Tuning a minibinder against an ATP synthase epsilon chain

The starting design is a 93-residue minibinder that rests its third and fourth helices on the epsilon chain of a sodium-specific ATP synthase from Thermosediminibacteraceae.

Target: MTFRFIMFSPSGSVEHDVTKLILPGLEGDIGVLARHAPEIIALRAGRLKVLGNDFEEYYSVGTGLVKVLPRETTVITEYFKRDGA

Starting binder: MKKLSKGEREKRKKEFKALLIELLKERGVTEEEIENIPESLFDHAFLVFEGFKKYVIKNFKPKDEEDLEEMGLKFIESLAELIAEVILEVRKQ

Predicted starting complex, target first:
């Protein structure tokens, strides 16, 4: 099951349909799947992993906040960069 | 950016929280719902805002204080929208 992933920073945005996210939460890495209950997650600077049906991407991110909804997760961060691009 | 004294940073944090609360109310979040927001979330939102400002100053070189303030306000509005949408979705349950 997929859900929408959207990430914003002052310098741009990315969007994906994804199956799983691994987020750098303040207290440790947090996995997000489709149908995750509504939640606000506090992000620390770190690495964010994005999994889709046929792809896998990594991002370096700054501090931020995450809106988790059952079909959509939105990250606001001070910066992000795709690793290995 | 000059490091603020503890008193100055606490004043700025209170001002930020007040503005964020005002923006949450504008988006339909009730006083009761705001009272249920953990203080730690407001504290972290302030850290994110501080990081945003440092990044903008370094990378976008705002023309003056008013330009930086405008960029900051738009960012706080985005934080408010993000928080409000979660609270309103929780309300539906």
């Amino acid at each position: 099951m997929t859900f929408r992933f959207i990430m914003f920073s002052p310098s741009g945005s990315v969007e994906h349909d994804v199956t799983k996210l691994i987020l750098p939460g303040l207290e440790g890495d947090i996995g997000v799947l489709a149908r995750h209950a509504p939640e606000i997650i506090a992000l620390r600077a770190g690495r964010l992993k994005v999994l889709g049906n046929d792809f896998e991407e990594y991002y370096s991110v700054g501090t931020g906040l995450v809106k988790v909804l059952p079909r959509e997760t939105t990250v606001i961060t001070e910066y992000f960069k795709r690793d290995g691009a | 950016m000059k490091k603020l004294s503890k008193g100055e940073r606490e004043k700025r944090k209170k001002e930020f929280k007040a503005l964020l609360i005002e923006l949450l109310k504008e988006r339909g979040v009730t006083e009761e719902e705001i009272e249920n927001i953990p203080e730690s979330l407001f504290d972290h939102a302030f850290l994110v805002f501080e990081g945003f400002k440092k990044y903008v100053i370094k990378n976008f070189k705002p023309k003056d204080e008013e330009d930086l303030e405008e960029m900051g306000l738009k960012f706080i509005e985005s934080l408010a929208e993000l928080i409000a949408e979660v609270i309103l979705e929780v309300r539906k349950q």

On helix 3, binder H44 hydrogen-bonds to the backbone of target L43 and G64, while binder F52, Y55, V56 and F60 surround the target's loop residue P10. Helix 4 crosses the target's strands, with binder L82 against target L65, V66, K67 and I76, and binder E85 in a salt bridge with that lysine. All structures and binding effects here are predictions from computer models, not measurements.

1. Q: What does F60→Y/V90→Y do to the starting design? A: Predicted affinity falls. Binder Y60 hydrogen-bonds to the backbone of target P10 and S11 but no longer packs against the serine, and binder Y90 meets target P38 as valine did. The new bonds may not repay the cost of taking a hydroxyl out of water.

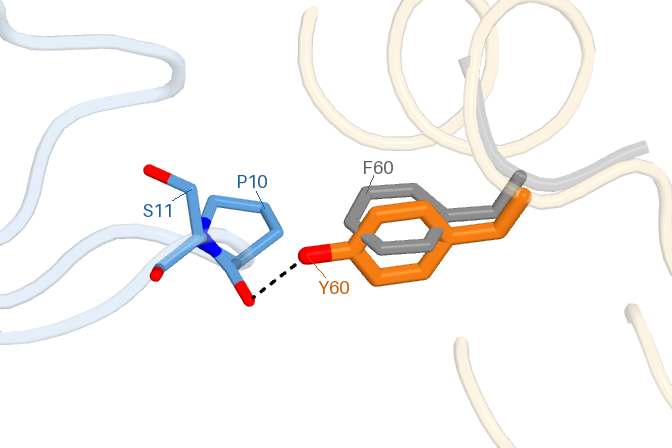
F60→Y beside target P10 and S11, with the old side chain gray, the new one orange and target residues blue. Throughout, dashed lines are the polar contacts of just the one model drawn; the description keeps to bonds found in a majority of the models.

2. Q: How does Y55→F/V56→R/V90→A fare? A: Computed binding goes down sharply. Without the hydroxyl, binder F55 loses target Y79, and binder R56 only grazes target P10, which binder F60 also leaves. Binder A90 still reaches target P38. A thinner nonpolar cover over P10 is a plausible cause.

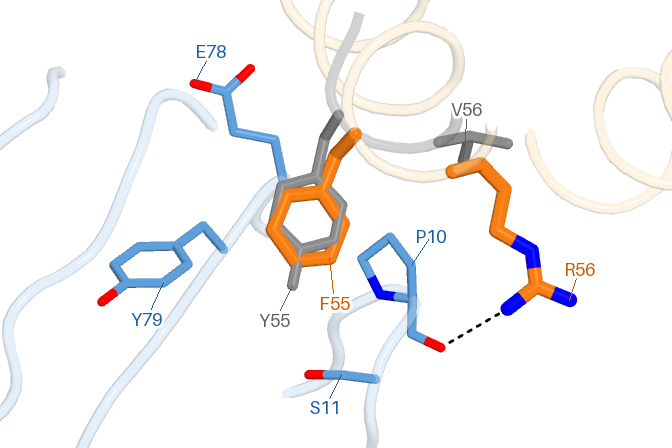
Y55→F and V56→R near target P10, S11, E78 and Y79.

3. Q: What about F75→Y/L79→G/E85→Q? A: This candidate scores far below the start. Binder Y75 keeps target I76, but binder G79 has almost no hold on it, and glycine tends to destabilize helices. Neutral binder Q85 trades the salt bridge to target K67 for a hydrogen bond. Either loss could matter.

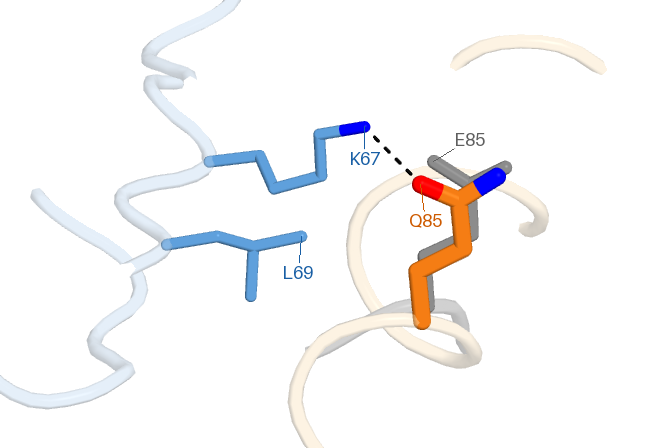
E85→Q with target K67 and L69.

4. Q: What follows from L41→F/F60→Y/V86→Y? A: The trio is predicted to impair binding greatly. Binder F41 adds target L65, binder Y60 bonds to the backbone of target P10, and binder Y86 keeps valine's partners. However, binder L82 slips off target L65 and V66, and binder I83 off target I40, suggesting that the rings displace their neighbours.

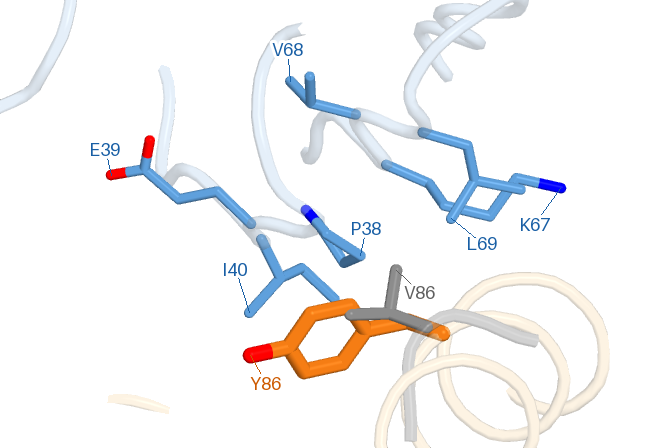
V86→Y among target P38, E39, I40, K67 and L69.

5. Q: How does A45→W/E85→S turn out? A: Predicted affinity falls steeply, and the candidate finds no reliable position on the target. Binder A45 sat at the fringe of target L65, where tryptophan may not fit, and serine cannot replace the salt bridge to target K67.

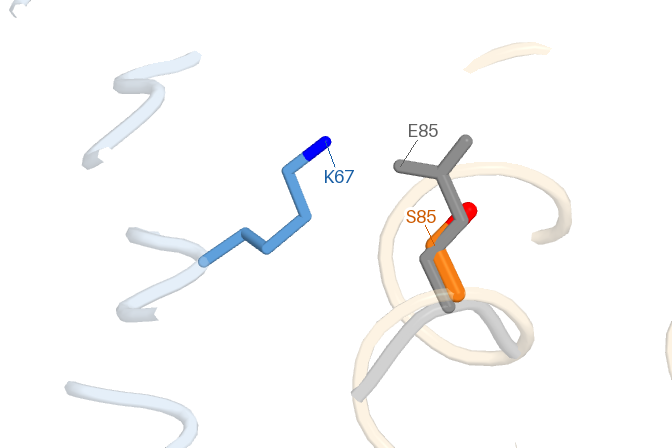
E85→S beside target K67, with the variant overlaid on the earlier design's pose.

6. Q: What is the effect of L82→V/Q93→M? A: It is predicted to diminish binding. The shorter binder V82 keeps target K67 and I76 but loses L65 and V66, while binder M93 touches target P38 as glutamine did. Binder L79 and I83 pick up target L65, so the interface repacks, apparently less well.

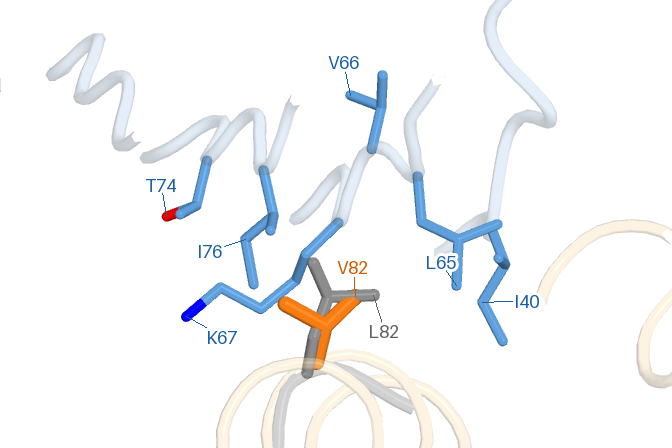
L82→V facing target L65, V66, K67 and I76.

7. Q: Where does E89→D/Q93→M land? A: It scores far below the start. Binder D89 still meets target P38 and L69, and binder M93 still meets P38, so the contacts do not explain the drop. Aspartate's weaker preference for helices is one possibility.

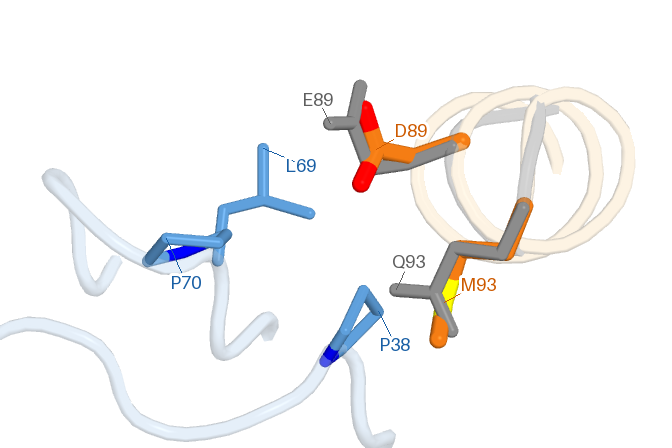
E89→D and Q93→M near target P38, L69 and P70.

8. Q: What happens with F52→V/E85→P/E89→N? A: Computed binding goes down a long way. Binder V52 leaves target P10 for E78, while binder N89 keeps glutamate's partners. Binder P85 forms no salt bridge with target K67 and, lacking a backbone NH, probably strains helix 4.

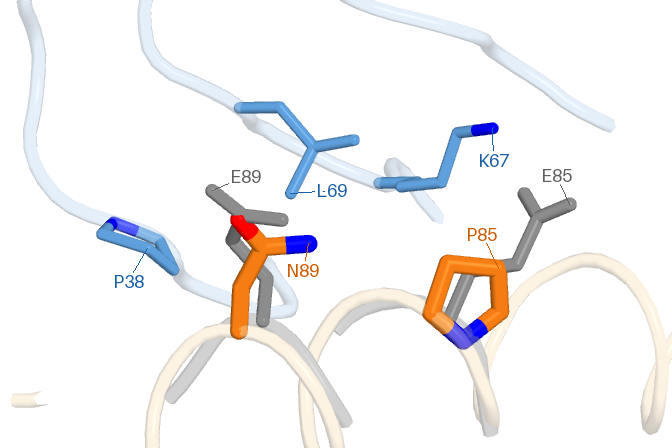
E85→P and E89→N with target P38, K67 and L69.

9. Q: And A45→W/F52→Y? A: Predicted affinity falls far, with no dependable binding arrangement. The mutations put bulk near target L65 and a hydroxyl on a ring that lay against target P10. Both candidates carrying binder W45 end this way, which casts suspicion on it, though it is never tested alone.

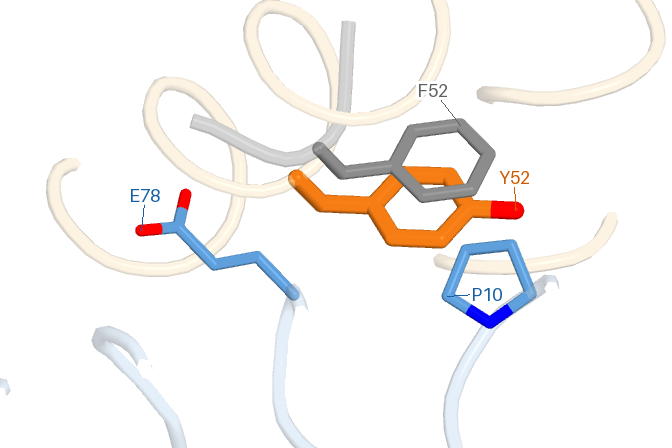
F52→Y near target P10 and E78.

10. Q: What comes of A45→M/L47→Y/V90→L? A: The set is predicted to impair binding. Binder M45 and Y47 now pack against target L65 and T63, respectively, and binder L90 keeps target P38. Yet binder H44 and L82 both lose target L65, so the methionine may be displacing existing contacts.

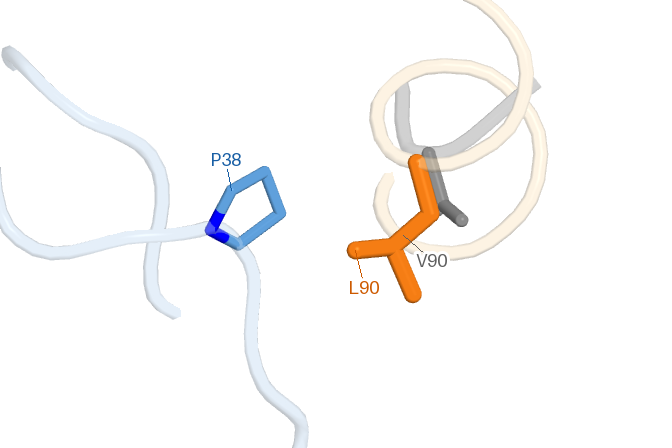
V90→L against target P38.

11. Q: How does F60→L/L79→E/E85→R compare? A: It scores well below the start. Binder L60 keeps target P10 but loses S11. Binder E79 shifts from target I76 to L65, bringing charge to a nonpolar surface, and binder R85 faces target K67 with a like charge. Both new charges look unfavorable.

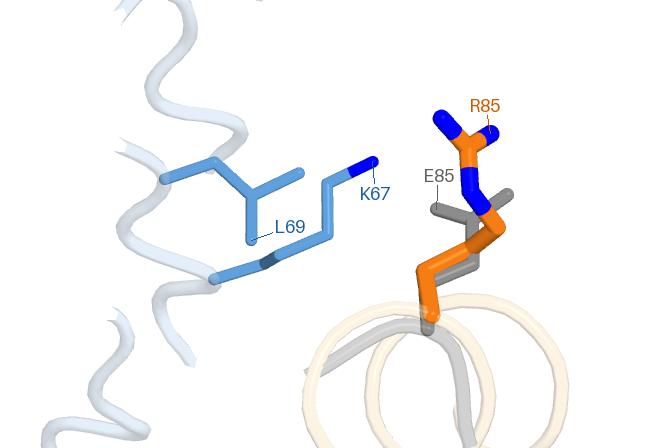
E85→R beside target K67 and L69.

12. Q: What does G51→A/F52→M/V90→I bring? A: Predicted affinity rises, making this the best design so far. Binder A51 packs against target E78, which glycine hardly reached, and should steady the helix. Binder M52 and I90 keep target P10 and P38, respectively. Binder H44 gains a hydrogen bond to target T63, though binder Y55 loses P10. No single mutation can claim the gain.

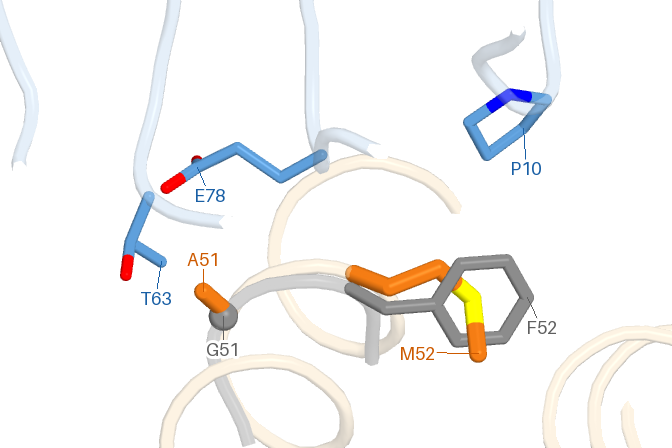
G51→A and F52→M with target P10, T63 and E78.

13. Q: Added to that design, what does F60→I/F75→H do? A: The pair is predicted to boost binding, and both mutations carry forward. Binder F60 had no stable contact in the preceding design, whereas I60 reaches target P10. Binder H75 turns from target I76 to P10, binder M52 adds target I76 and E78, and binder L41 adds target L65. Smaller side chains may let the methionine settle in.

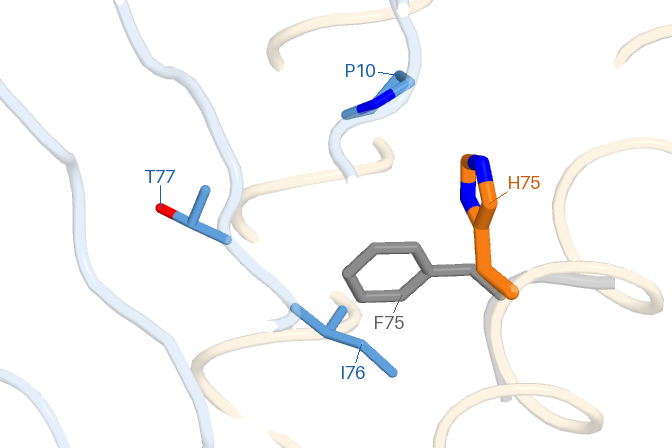
F75→H near target P10, I76 and T77.

14. Q: How does L47→M/M52→T/E85→R perform? A: It scores far below the best design so far, and its placement is uncertain. Binder position 47 was marginal at target T63. More likely causes are a threonine too short to span target P10, I76 and E78, and an arginine that repels target K67.

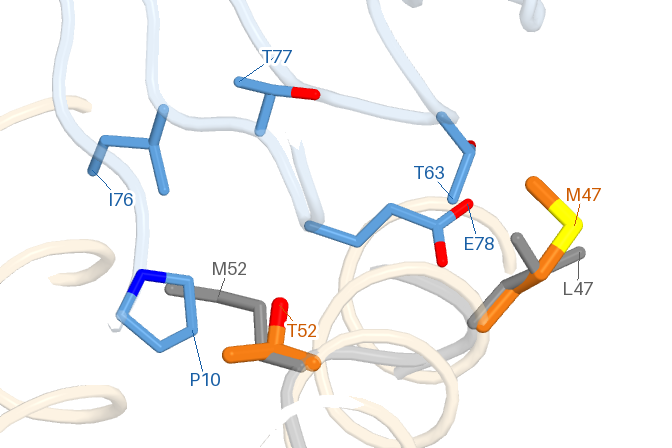
L47→M and M52→T near target P10, T63, I76 and E78, with the variant overlaid on the earlier design's pose.

15. Q: What results from V48→H/L82→A/I90→V? A: Computed binding holds about level, and the mutations are not kept. Binder H48 adds hydrogen bonds to target T63 and E78 and packs against T77 and E78. Binder A82 retains only target K67, while binder V90 stays on target P38. The polar gains may offset the lost packing.

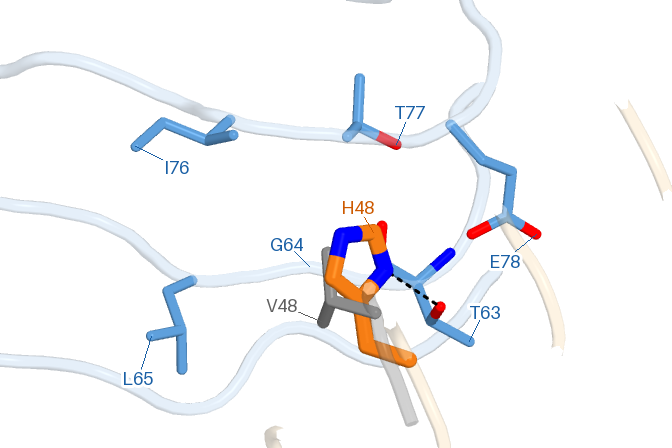
V48→H among target T63, G64, T77 and E78.

16. Q: What about M52→H/L82→F? A: Predicted affinity falls sharply. Binder F82 keeps leucine's partners and adds target T74, but binder H52 loses target I76 and E78 and only brushes P10. Binder Y55 and V56 also let go of target Y79 and P10, respectively, suggesting that helix 3 loosens.

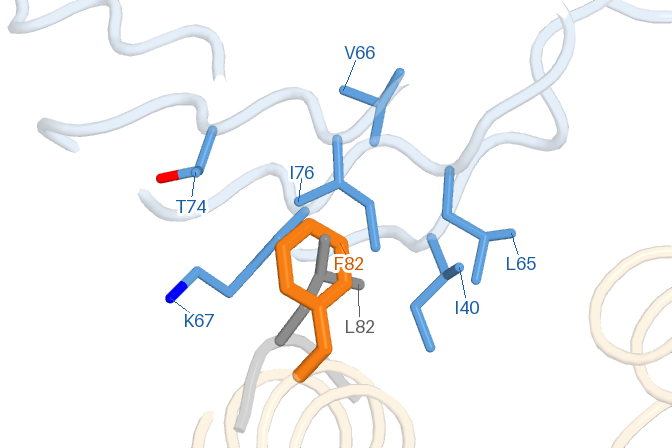
L82→F against target L65, V66, K67, T74 and I76.

17. Q: How does L41→E/A51→M fare? A: It is predicted to diminish binding greatly, leaving no trustworthy pose. Binder L41 lay against target I40 and L65, an oily surface ill suited to glutamate. Methionine may also overfill the space beside target E78 where alanine fit.

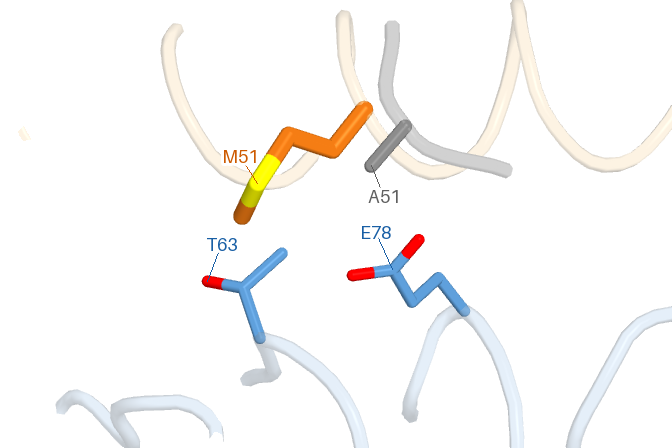
A51→M near target T63 and E78, with the variant overlaid on the earlier design's pose.

18. Q: What does H75→V/E89→V do? A: Computed binding goes down. Binder V75 gives up target P10 and finds no lasting partner, while binder V89 keeps target P38 and L69. The lost contact may be responsible, as may valine's modest helix preference.

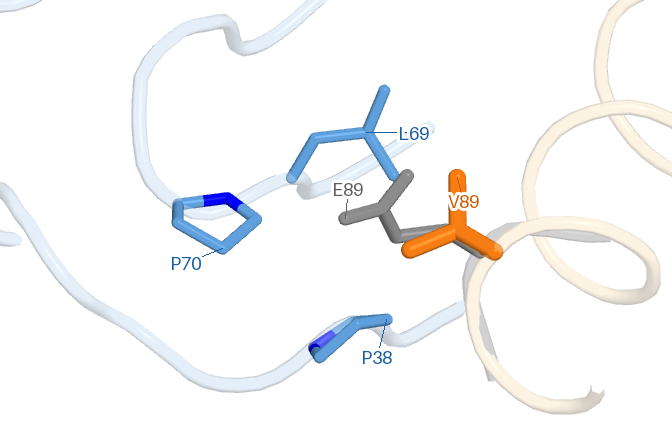
E89→V with target P38, L69 and P70.

Candidate 13 is the overall best, carrying G51→A/F52→M/F60→I/F75→H/V90→I. Its predicted binding is far better than the start's, and its interface is modelled with confidence.

Final binder: MKKLSKGEREKRKKEFKALLIELLKERGVTEEEIENIPESLFDHAFLVFEAMKKYVIKNIKPKDEEDLEEMGLKHIESLAELIAEVILEIRKQ

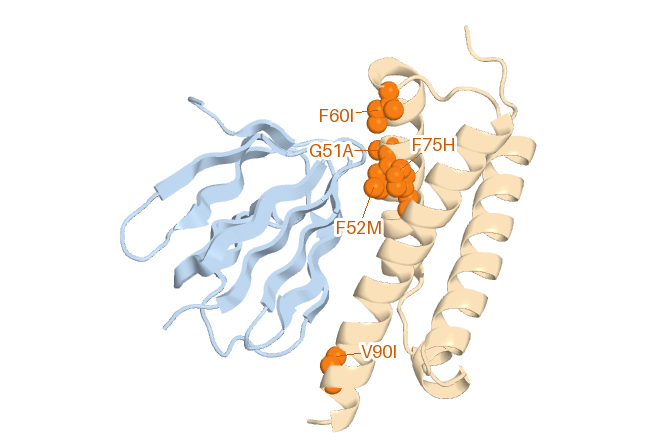
The final complex, with the target pale blue, the binder pale orange and side chains that differ from the start as orange spheres.

What does this target want? Since mutations always came in groups, the lessons for single positions are inferences. On helix 3, the predictions favor binder H44 bonded to the target's backbone, small residues at 45 and 51, and flexible, nonpolar M52 spanning target P10, I76 and E78. Binder Y55, V56, I60 and H75 complete the cover over that proline.

Across the target's I40, L65 and I76, the predictions favor aliphatic side chains such as binder L41, L79, L82 and I83, although alanine at 82 is tolerated in a candidate that also has H48. Binder V86, E89 and I90 gather around target P38. Target K67 appears to want glutamate at binder position 85, as every candidate replacing it scores far lower.

The predictions argue against charges on the nonpolar patch, bulk at binder positions 45, 51 and 86, short or polar residues at 52, and new glycine or proline within helix 4.